Biochemist: The target is an esterase from Gammaproteobacteria, or possibly one domain of it: MFPYIEQSHRASSTQKTYIGNSLGGLFGATILFTTPDLFSNYIIGSPSVWFNDNALLALKVNKLKLPIKVCISVGARETPAFGEGQNMVQGAQQLVQKIKALNSDSIELKSVVIEGASHATAFPTTAIQGLDWVLGKAN

The starting binder is a nanobody, numbered sequentially along its chain: QVQLVESGGGLVQPGGSLRLSCAASRSLSDFMAVGWYRQAPGKERESVASHLSGGFTFYADSVKGRFTISRDNAKNTVYLQMNSLKPEDTAVYYCTTYGDYPSDRSWGQGTQVTVSS

Here is the predicted structure of the unmutated complex.
């Protein structure tokens, strides 16, 4: 099930949250860079930054017009030590650095590395902590 | 595992068009992304086009505006429409699917495209 489908069908809301995991996390980051005003909040779990030879990292970032919150999350065990081809921690770190390099006052960024979590187990914590941060901690 | 079978390649004049098809043995809705790569003689395999299930597409700079990737989930088929073909497009074209990790790739056998007068 793609967790972003229900959020993408809220056409009348002025406050929209994207939540996506793995390749869905890549999709969310792509939206952030190309059509950033589509969502107010981005919760991006274990993003597949490796996709298409790291093409995400080369994307031109379109001008942001409105304030947004971005949460990027990854499980601490998503490294080569826990399986061949598991490079999600490195990918998440690269994505965080690209966003920081924008120096945008419109972006509030949170980065989470979830201790003990694998690719399969990280997303529930991503969703809970991400939603808590974008919705709960504002006041 | 998925089996991918490309078709639609052939010999075409410069400026011509071809449409490549890739039939999948499983539902394409099982995959977040599909793509086309190509390999010219003596060169490394390179990305041509990719399609994420959300409708986003990526194209190599050399094919932008000339090639269009699409998919039909009901027919389990991925397409590559190639217009305004040039001799430098000559290559074997491979269909691929993307899993959660870089190692979770499936590839087709390839179909030859030759652009020559």
């Amino acid at each position: 099930m793609f967790p972003y489908i229900e959020q993408s069908h809220r056409a009348s809301s002025t406050q929209k949250t994207y939540i996506g995991n793995s390749l869905g996390g890549l999709f969310g980051a792509t939206i952030l860079f190309t059509t950033p005003d589509l969502f107010s909040n981005y919760i991006i779990g274990s993003p597949s930054v490796w996709f298409n030879d790291n093409a995400l990292l080369a994307l031109k970032v379109n001008k942001l017009k409105l304030p947004i919150k971005v949460c990027i999350s990854v499980g601490a065990r998503e490294t080569p030590a826990f399986g061949e081809g598991q490079n999600m921690v490195q990918g998440a770190q690269q994505l965080v650095q690209k966003i920081k390099a924008l120096n945008s006052d419109s972006i509030e960024l949170k980065s989470v590395v979830i201790e003990g979590a694998s690719h399969a187990t990280a997303f529930p914590t991503t969703a809970i902590q991400g939603l808590d941060w974008v919705l709960g901690k504002a006041n | 595992q998925v089996q991918l079978v490309e078709s639609g390649g052939g010999l075409v004049q410069p400026g011509g068009s071809l449409r490549l098809s890739c039939a999948a043995s499983r539902s394409l809705s099982d995959f977040m992304a599909v793509g086309w790569y190509r390999q010219a003689p003596g060169k490394e395999r390179e990305s041509v086009a990719s399609h994420l299930s959300g409708g986003f597409t990526f194209y190599a700079d050399s094919v932008k505006g000339r090639f269009t990737i699409s998919r039909d989930n009901a027919k389990n088929t991925v397409y590559l429409q190639m217009n305004s073909l040039k001799p430098e497009d000559t290559a074997v074209y491979y269909c691929t699917t993307y899993g959660d990790y870089p190692s979770d790739r499936s590839w087709g056998q390839g179909t030859q495209v030759t652009v020559s007068s």

How does it sit?

Structural biologist: Every structure and outcome here is computed, not measured. The binder's CDR2 uses Leu52, Phe56 and Phe58 to cover a largely hydrophobic surface including target Leu26, Phe27, Thr30 and Phe51. In CDR3, Tyr98 lies against target Trp50 and Phe51, while Asp100 and Tyr101 reach target His119. CDR1 contributes Met32, against target Phe2 and Leu23.

Biochemist: Is predicted binding worse or better with Ser29Arg, Met32Ile and Tyr101Ala?

Structural biologist: Worse, with no reliable pose. Binder Ser29 has no steady contact to lose, but Ile32 branches where methionine is flexible, and Ala101 removes a ring touching target Gly85, Gln86, Met88 and His119. Either could cost packing.

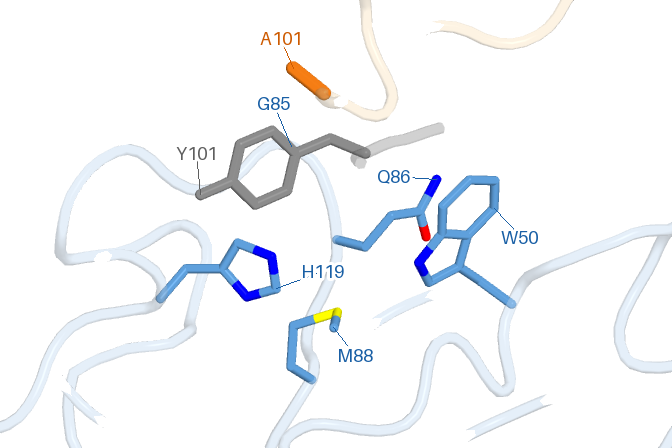
Tyr101Ala near target Trp50, Gln86, Met88 and His119, with the old side chain gray, the new one orange and target residues blue. Each close-up shows one of several predicted models, with close polar atoms joined by dashes; the text counts only contacts that most of the models share.

Biochemist: Before I order Leu52His, Tyr101Phe and Pro102Leu, are they predicted to hurt binding?

Structural biologist: Yes, binding suffers, and the placement becomes uncertain. The binder puts a polar ring beside target Leu26, Phe27 and Phe51, drops the hydroxyl at 101, and loses the rigid proline against target Trp50. Their effects can't be separated.

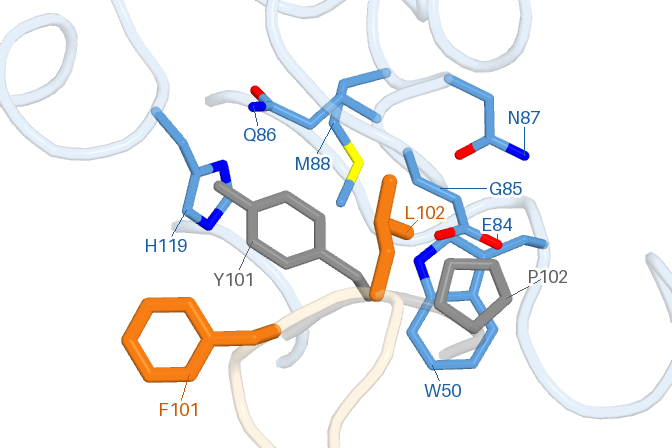
Tyr101Phe and Pro102Leu, laid onto the earlier pose, near target Trp50, Gly85 and His119.

Biochemist: Would Phe56Ser, Phe58Ile and Tyr98Trp be a step backward in the predictions?

Structural biologist: Yes, binding worsens, and no dependable complex emerges. The binder gives up rings against target Phe27, Thr30 and Ile31 and against Phe51, Ala55 and Leu59, probably burying less hydrophobic surface. The bulkier Trp98 may also fit poorly.

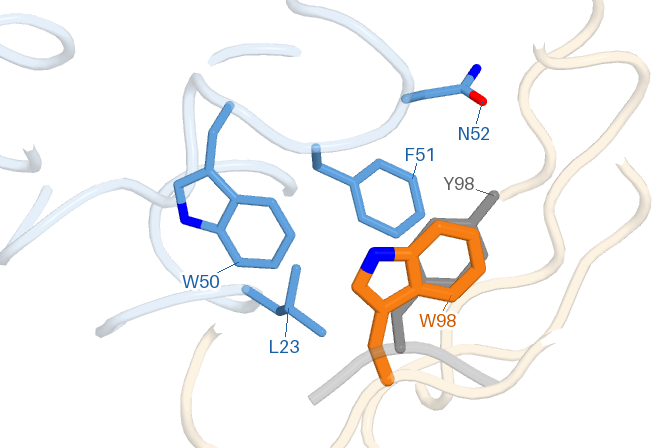
Tyr98Trp near target Leu23, Trp50, Phe51 and Asn52.

Biochemist: True or false: Phe56Tyr with Tyr98Arg weakens predicted binding.

Structural biologist: True, it weakens, leaving no trustworthy pose. Binder Tyr56 only adds a hydroxyl, whereas Arg98 trades the ring against target Trp50 and Phe51 for a flexible, charged chain. I suspect the arginine, though it isn't tested alone.

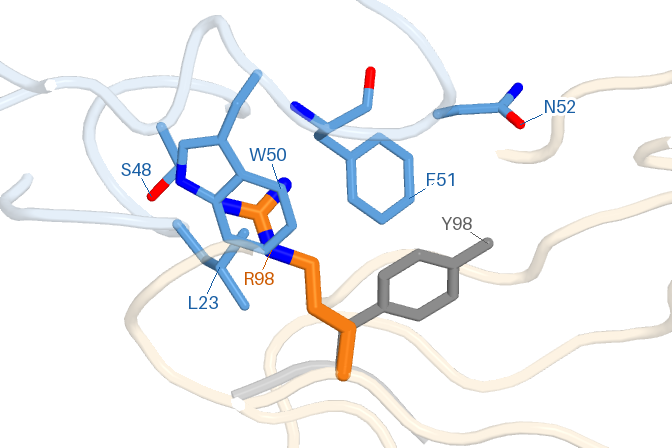
Tyr98Arg, laid onto the earlier pose, near target Trp50, Phe51 and Asn52.

Biochemist: Would I regret ordering Leu52Ile, Ser53Asp and Ser103Gly?

Structural biologist: Probably; predicted binding gets worse and the pose is unresolved. Binder Ser53 and Ser103 only graze target Phe2 and Glu84, respectively. Asp53 might bring charge too near hydrophobic surface, or Ile52 might fit differently against target Leu26 and Phe27.

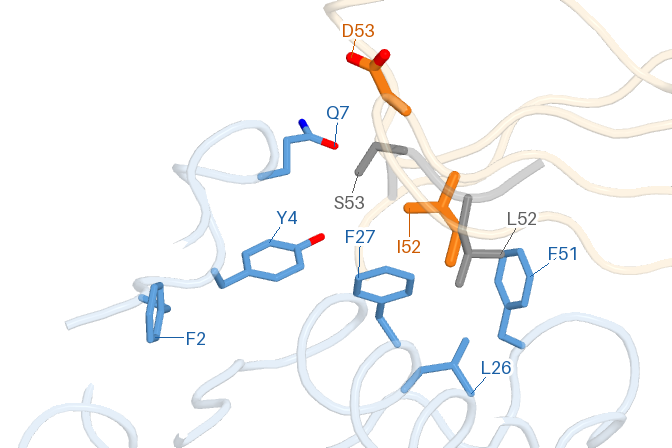
Leu52Ile and Ser53Asp near target Phe2, Leu26, Phe27 and Phe51.

Biochemist: Should I expect Tyr98Val and Asp100Phe to boost binding?

Structural biologist: No, expect a decline, with no settled placement. Binder Val98 probably cannot cover target Trp50 and Phe51 as tyrosine does, and Phe100 puts a large ring where a small acid meets target His119. The starting design stays ahead.

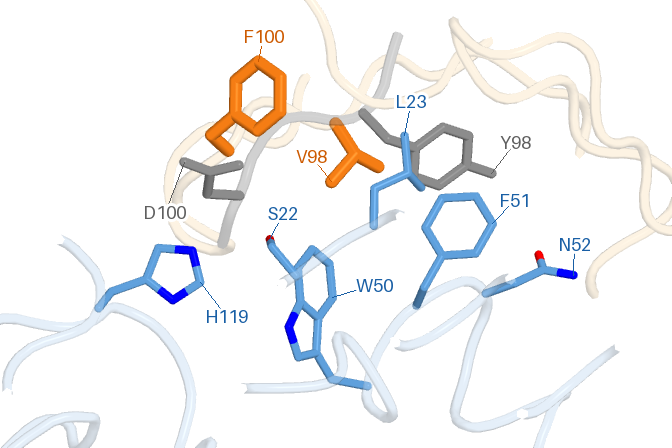
Asp100Phe and Tyr98Val near target Ser22, Trp50, Phe51 and His119.

Biochemist: Is modelled binding worse or better with Ser29Leu, Ser53Gly and Arg105Gln?

Structural biologist: Far better; this becomes the best design so far. Binder Leu29 now brushes target Phe2, Gly53 brushes Phe27 where serine skimmed Phe2, and position 105 still has no steady partner. Binder Asp100 trades target His119 for a hydrogen bond to Ser22, and Tyr101 leaves target Gly85. Glycine may let CDR2 settle, but these contacts don't explain so large a gain.

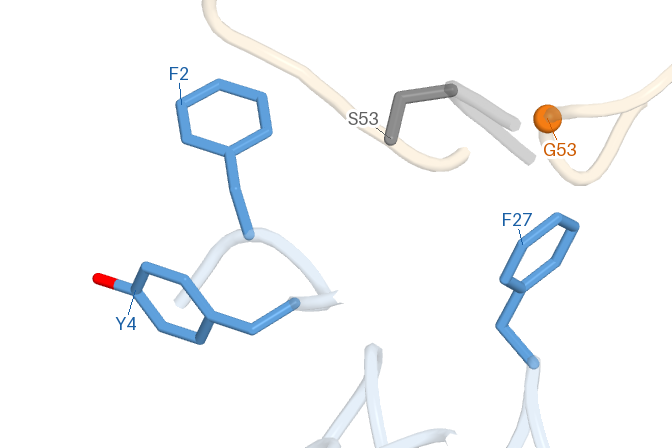
Ser53Gly near target Phe2, Tyr4 and Phe27.

Biochemist: Before I add Leu29Thr, Gly54Ala and Phe56Asp to that design, do they hurt predicted binding?

Structural biologist: Yes, severely, and no credible pose remains. Binder Leu29 and Gly54 make only glancing contacts. The likeliest problem is Asp56, a charge replacing the ring against target Phe27, Thr30 and Ile31, though Ala54 could also strain the loop.

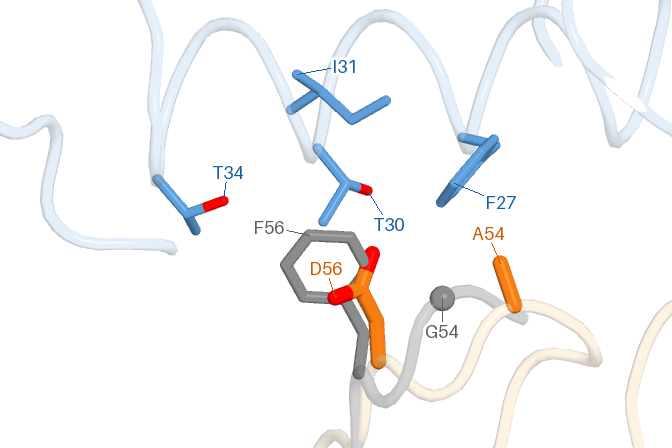
Phe56Asp and Gly54Ala near target Phe27, Thr30, Ile31 and Thr34.

Biochemist: Would Leu52Asn and Asp100Gly be a step backward?

Structural biologist: Yes, a large one in the predictions, with the docking left uncertain. Binder Asn52 offers a polar amide to target Leu26 and Phe27, which may suit them poorly. Gly100 removes the carboxylate from a residue that hydrogen-bonds to target Ser22.

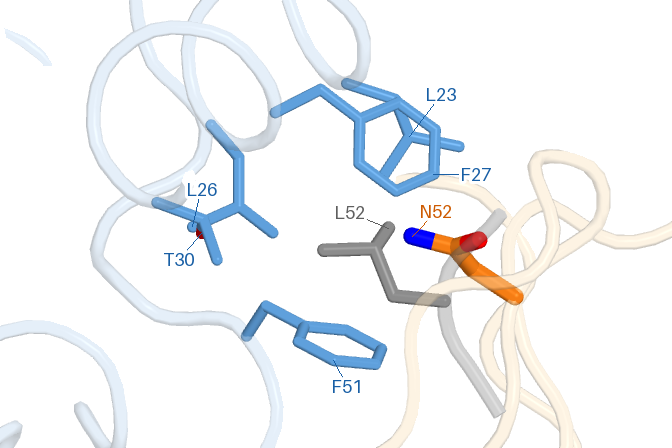
Leu52Asn near target Leu23, Leu26, Phe27 and Phe51.

Biochemist: True or false: Asp30Trp, Met32Tyr and Tyr101Glu make it a weaker binder.

Structural biologist: True, it is predicted to be much weaker, without a clear pose. Binder Asp30 has no steady contact, but Met32 now nestles among target Pro3, Leu23 and Phe27, where a rigid ring may not fit. Glu101 also replaces the ring beside target His119 with a charge.

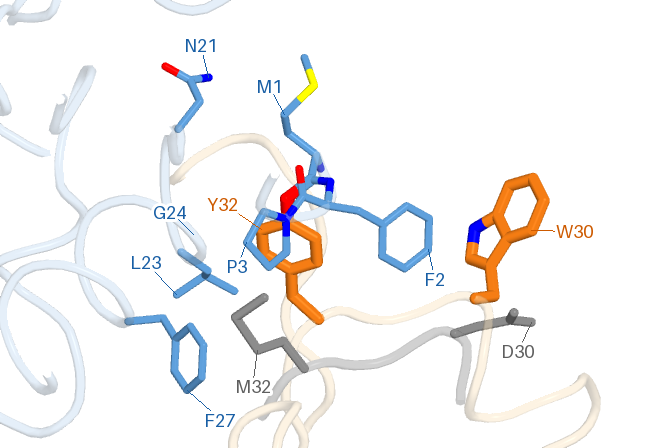
Met32Tyr and Asp30Trp near target Phe2, Pro3, Leu23 and Phe27.

Biochemist: Are Phe56His, Tyr98Asp and Gly99Glu something I'd regret ordering?

Structural biologist: Probably; computed binding gets far worse, and the binder can't be placed reliably. Its Asp98 and Glu99 bring negative charges toward target Leu23, Trp50 and Phe51, while His56 is more polar against target Phe27. Burying such groups is plausibly costly.

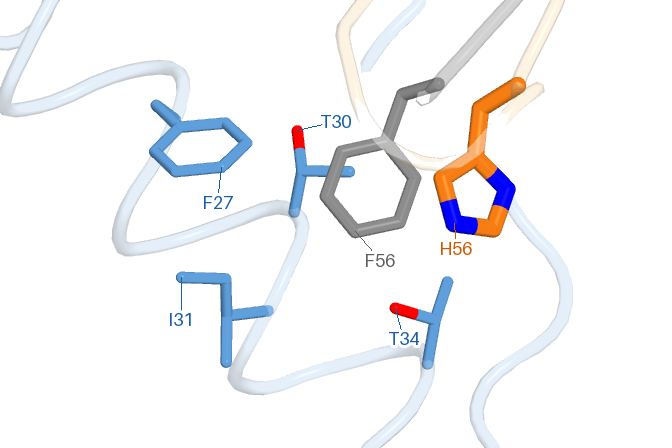
Phe56His near target Phe27, Thr30, Ile31 and Thr34.

Biochemist: Should I expect a boost from Leu52Ile, Gly53Leu and Phe58Tyr?

Structural biologist: No, expect a steep decline and no convincing complex. Binder Leu53 adds bulk where glycine skims target Phe27, and Tyr58 adds a hydroxyl near target Phe51 and Leu59. Ile52 has now appeared in two losing variants, but never alone.

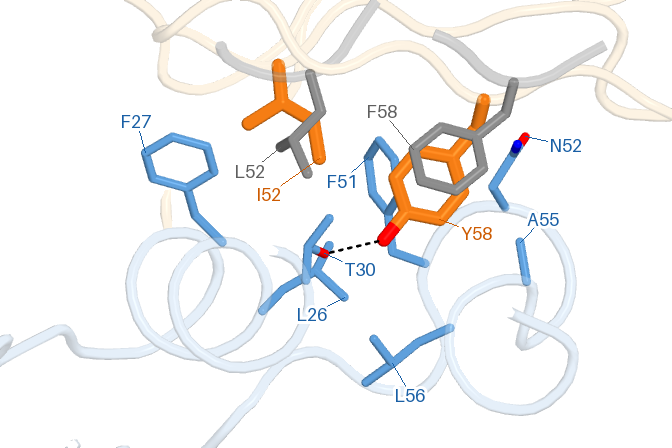
Phe58Tyr and Leu52Ile near target Leu26, Phe27, Phe51 and Ala55.

Biochemist: Is predicted binding worse or better with Tyr98Asp and Asp100Glu?

Structural biologist: Worse, although a pose survives. Binder Asp98 touches target Leu23 instead of Trp50 and Phe51, and Glu100 meets target His119 in place of the Ser22 hydrogen bond. Binder Phe58 also loses target Phe51. New contacts from binder Ser47 to target Asn52 and binder Gln105 to target Trp50 apparently don't compensate.

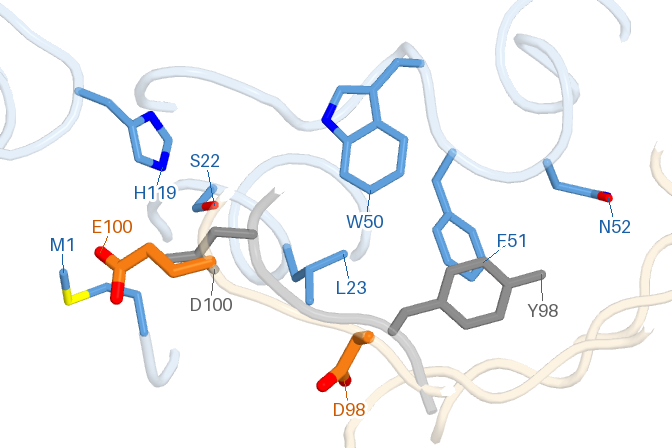
Asp100Glu and Tyr98Asp near target Ser22, Leu23, Trp50, Phe51 and His119.

Biochemist: Before Phe56Tyr and Tyr101Leu go on the order sheet, are they predicted to hurt binding?

Structural biologist: No, they help, and both are carried forward. Binder Tyr56 keeps the ring contacts with target Phe27, Thr30 and Ile31 and adds a hydrogen bond to Thr35. Binder Leu101 meets target Gln86 instead of His119, and Leu52 gains target Thr30. The added hydrogen bond is a plausible contributor, and the result strengthens my suspicion of Arg98 in the earlier pairing.

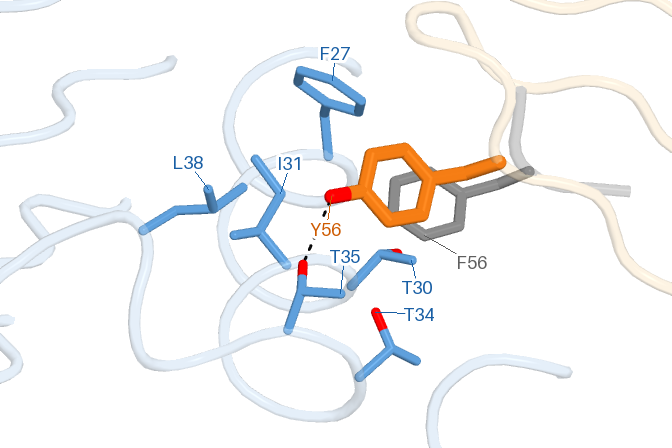
Phe56Tyr near target Phe27, Thr30, Ile31 and Thr35.

Biochemist: Would Leu29Ser, Leu52Gly and Leu101Tyr be a step backward?

Structural biologist: No, a predicted step forward, giving a new best design so far. The pose shifts. Binder Gly52 only grazes target Leu23, giving up leucine's contacts with Leu26, Phe27, Thr30 and Phe51. Binder Tyr56 leaves target Thr30 and Ile31 to lie against Leu23, Leu26 and Phe27, hydrogen-bonding to Asn52. The restored Tyr101 hydrogen-bonds to target Gln86 and touches Met88 and His119, while position 29 stays free.

Binder Met32 trades target Gly24 for Ser22, and framework Tyr37 and Ser47 gain contacts with target Asp53 and Asn52, respectively. Removing the leucine side chain may make room for this arrangement, but no variant isolates it.

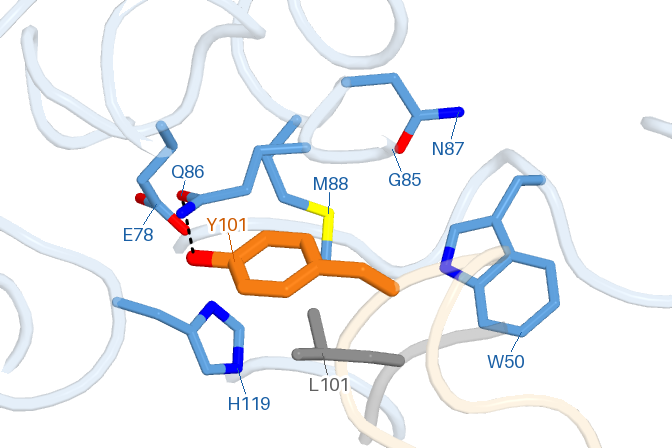
Leu101Tyr near target Trp50, Gln86, Met88 and His119.

Biochemist: True or false: Gly53Ala, Tyr56Phe and Tyr98Phe weaken predicted binding.

Structural biologist: True, greatly, and the pose becomes unreliable. Both binder tyrosines hydrogen-bond to target Asn52, and phenylalanine keeps their rings without the hydroxyls. That suggests those bonds matter in this pose, although Ala53 could also crowd target Leu23 or restrict the loop.

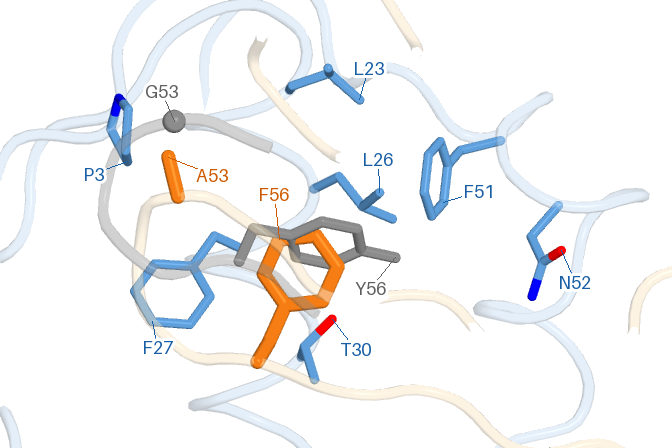
Tyr56Phe and Gly53Ala near target Leu23, Leu26, Phe27 and Asn52.

Biochemist: Which design comes out best overall?

Structural biologist: The one carrying Leu52Gly, Ser53Gly, Phe56Tyr and Arg105Gln relative to the start. Its predicted binding is far better, and its modelled interface is confident.

Its sequence is: QVQLVESGGGLVQPGGSLRLSCAASRSLSDFMAVGWYRQAPGKERESVASHGGGGYTFYADSVKGRFTISRDNAKNTVYLQMNSLKPEDTAVYYCTTYGDYPSDQSWGQGTQVTVSS

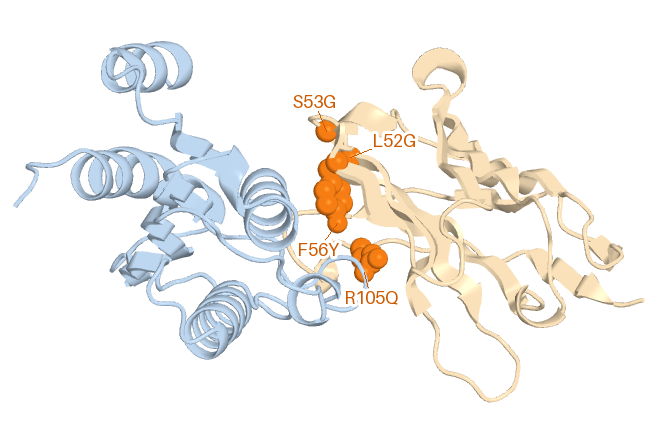
The whole final complex, target pale blue and binder pale orange, with side chains that differ from the start as orange spheres.

Biochemist: So what does this target want from a binder?

Structural biologist: The predictions favor aromatic rings that can also hydrogen-bond. Binder Tyr56 covers the helical patch of target Leu23, Leu26 and Phe27, and Tyr98 covers the loop residues Trp50 and Phe51. Both bond to target Asn52, as do binder Ser47 and Ser50, with Phe58 resting alongside. Framework Tyr37 and Ser47 bond to target Asp53.

They also favor flexible Met32 against target Ser22 and Leu23, and glycines at binder positions 52 and 53 in the final pose. In CDR3, Asp100 contacts target His119 and makes a backbone hydrogen bond with Trp50, while Pro102 and Gln105 flank that tryptophan and Ser103 bonds to the backbone of target Glu84. Tyrosine suits binder position 101, reaching target Gln86, Met88 and His119, although leucine also appears in an improved variant.

Avoid charged or small side chains at binder positions 56 and 98, bulk at 53, and removing the hydroxyls that reach target Asn52. Since every variant combines substitutions, these preferences are inferences from the predicted pattern.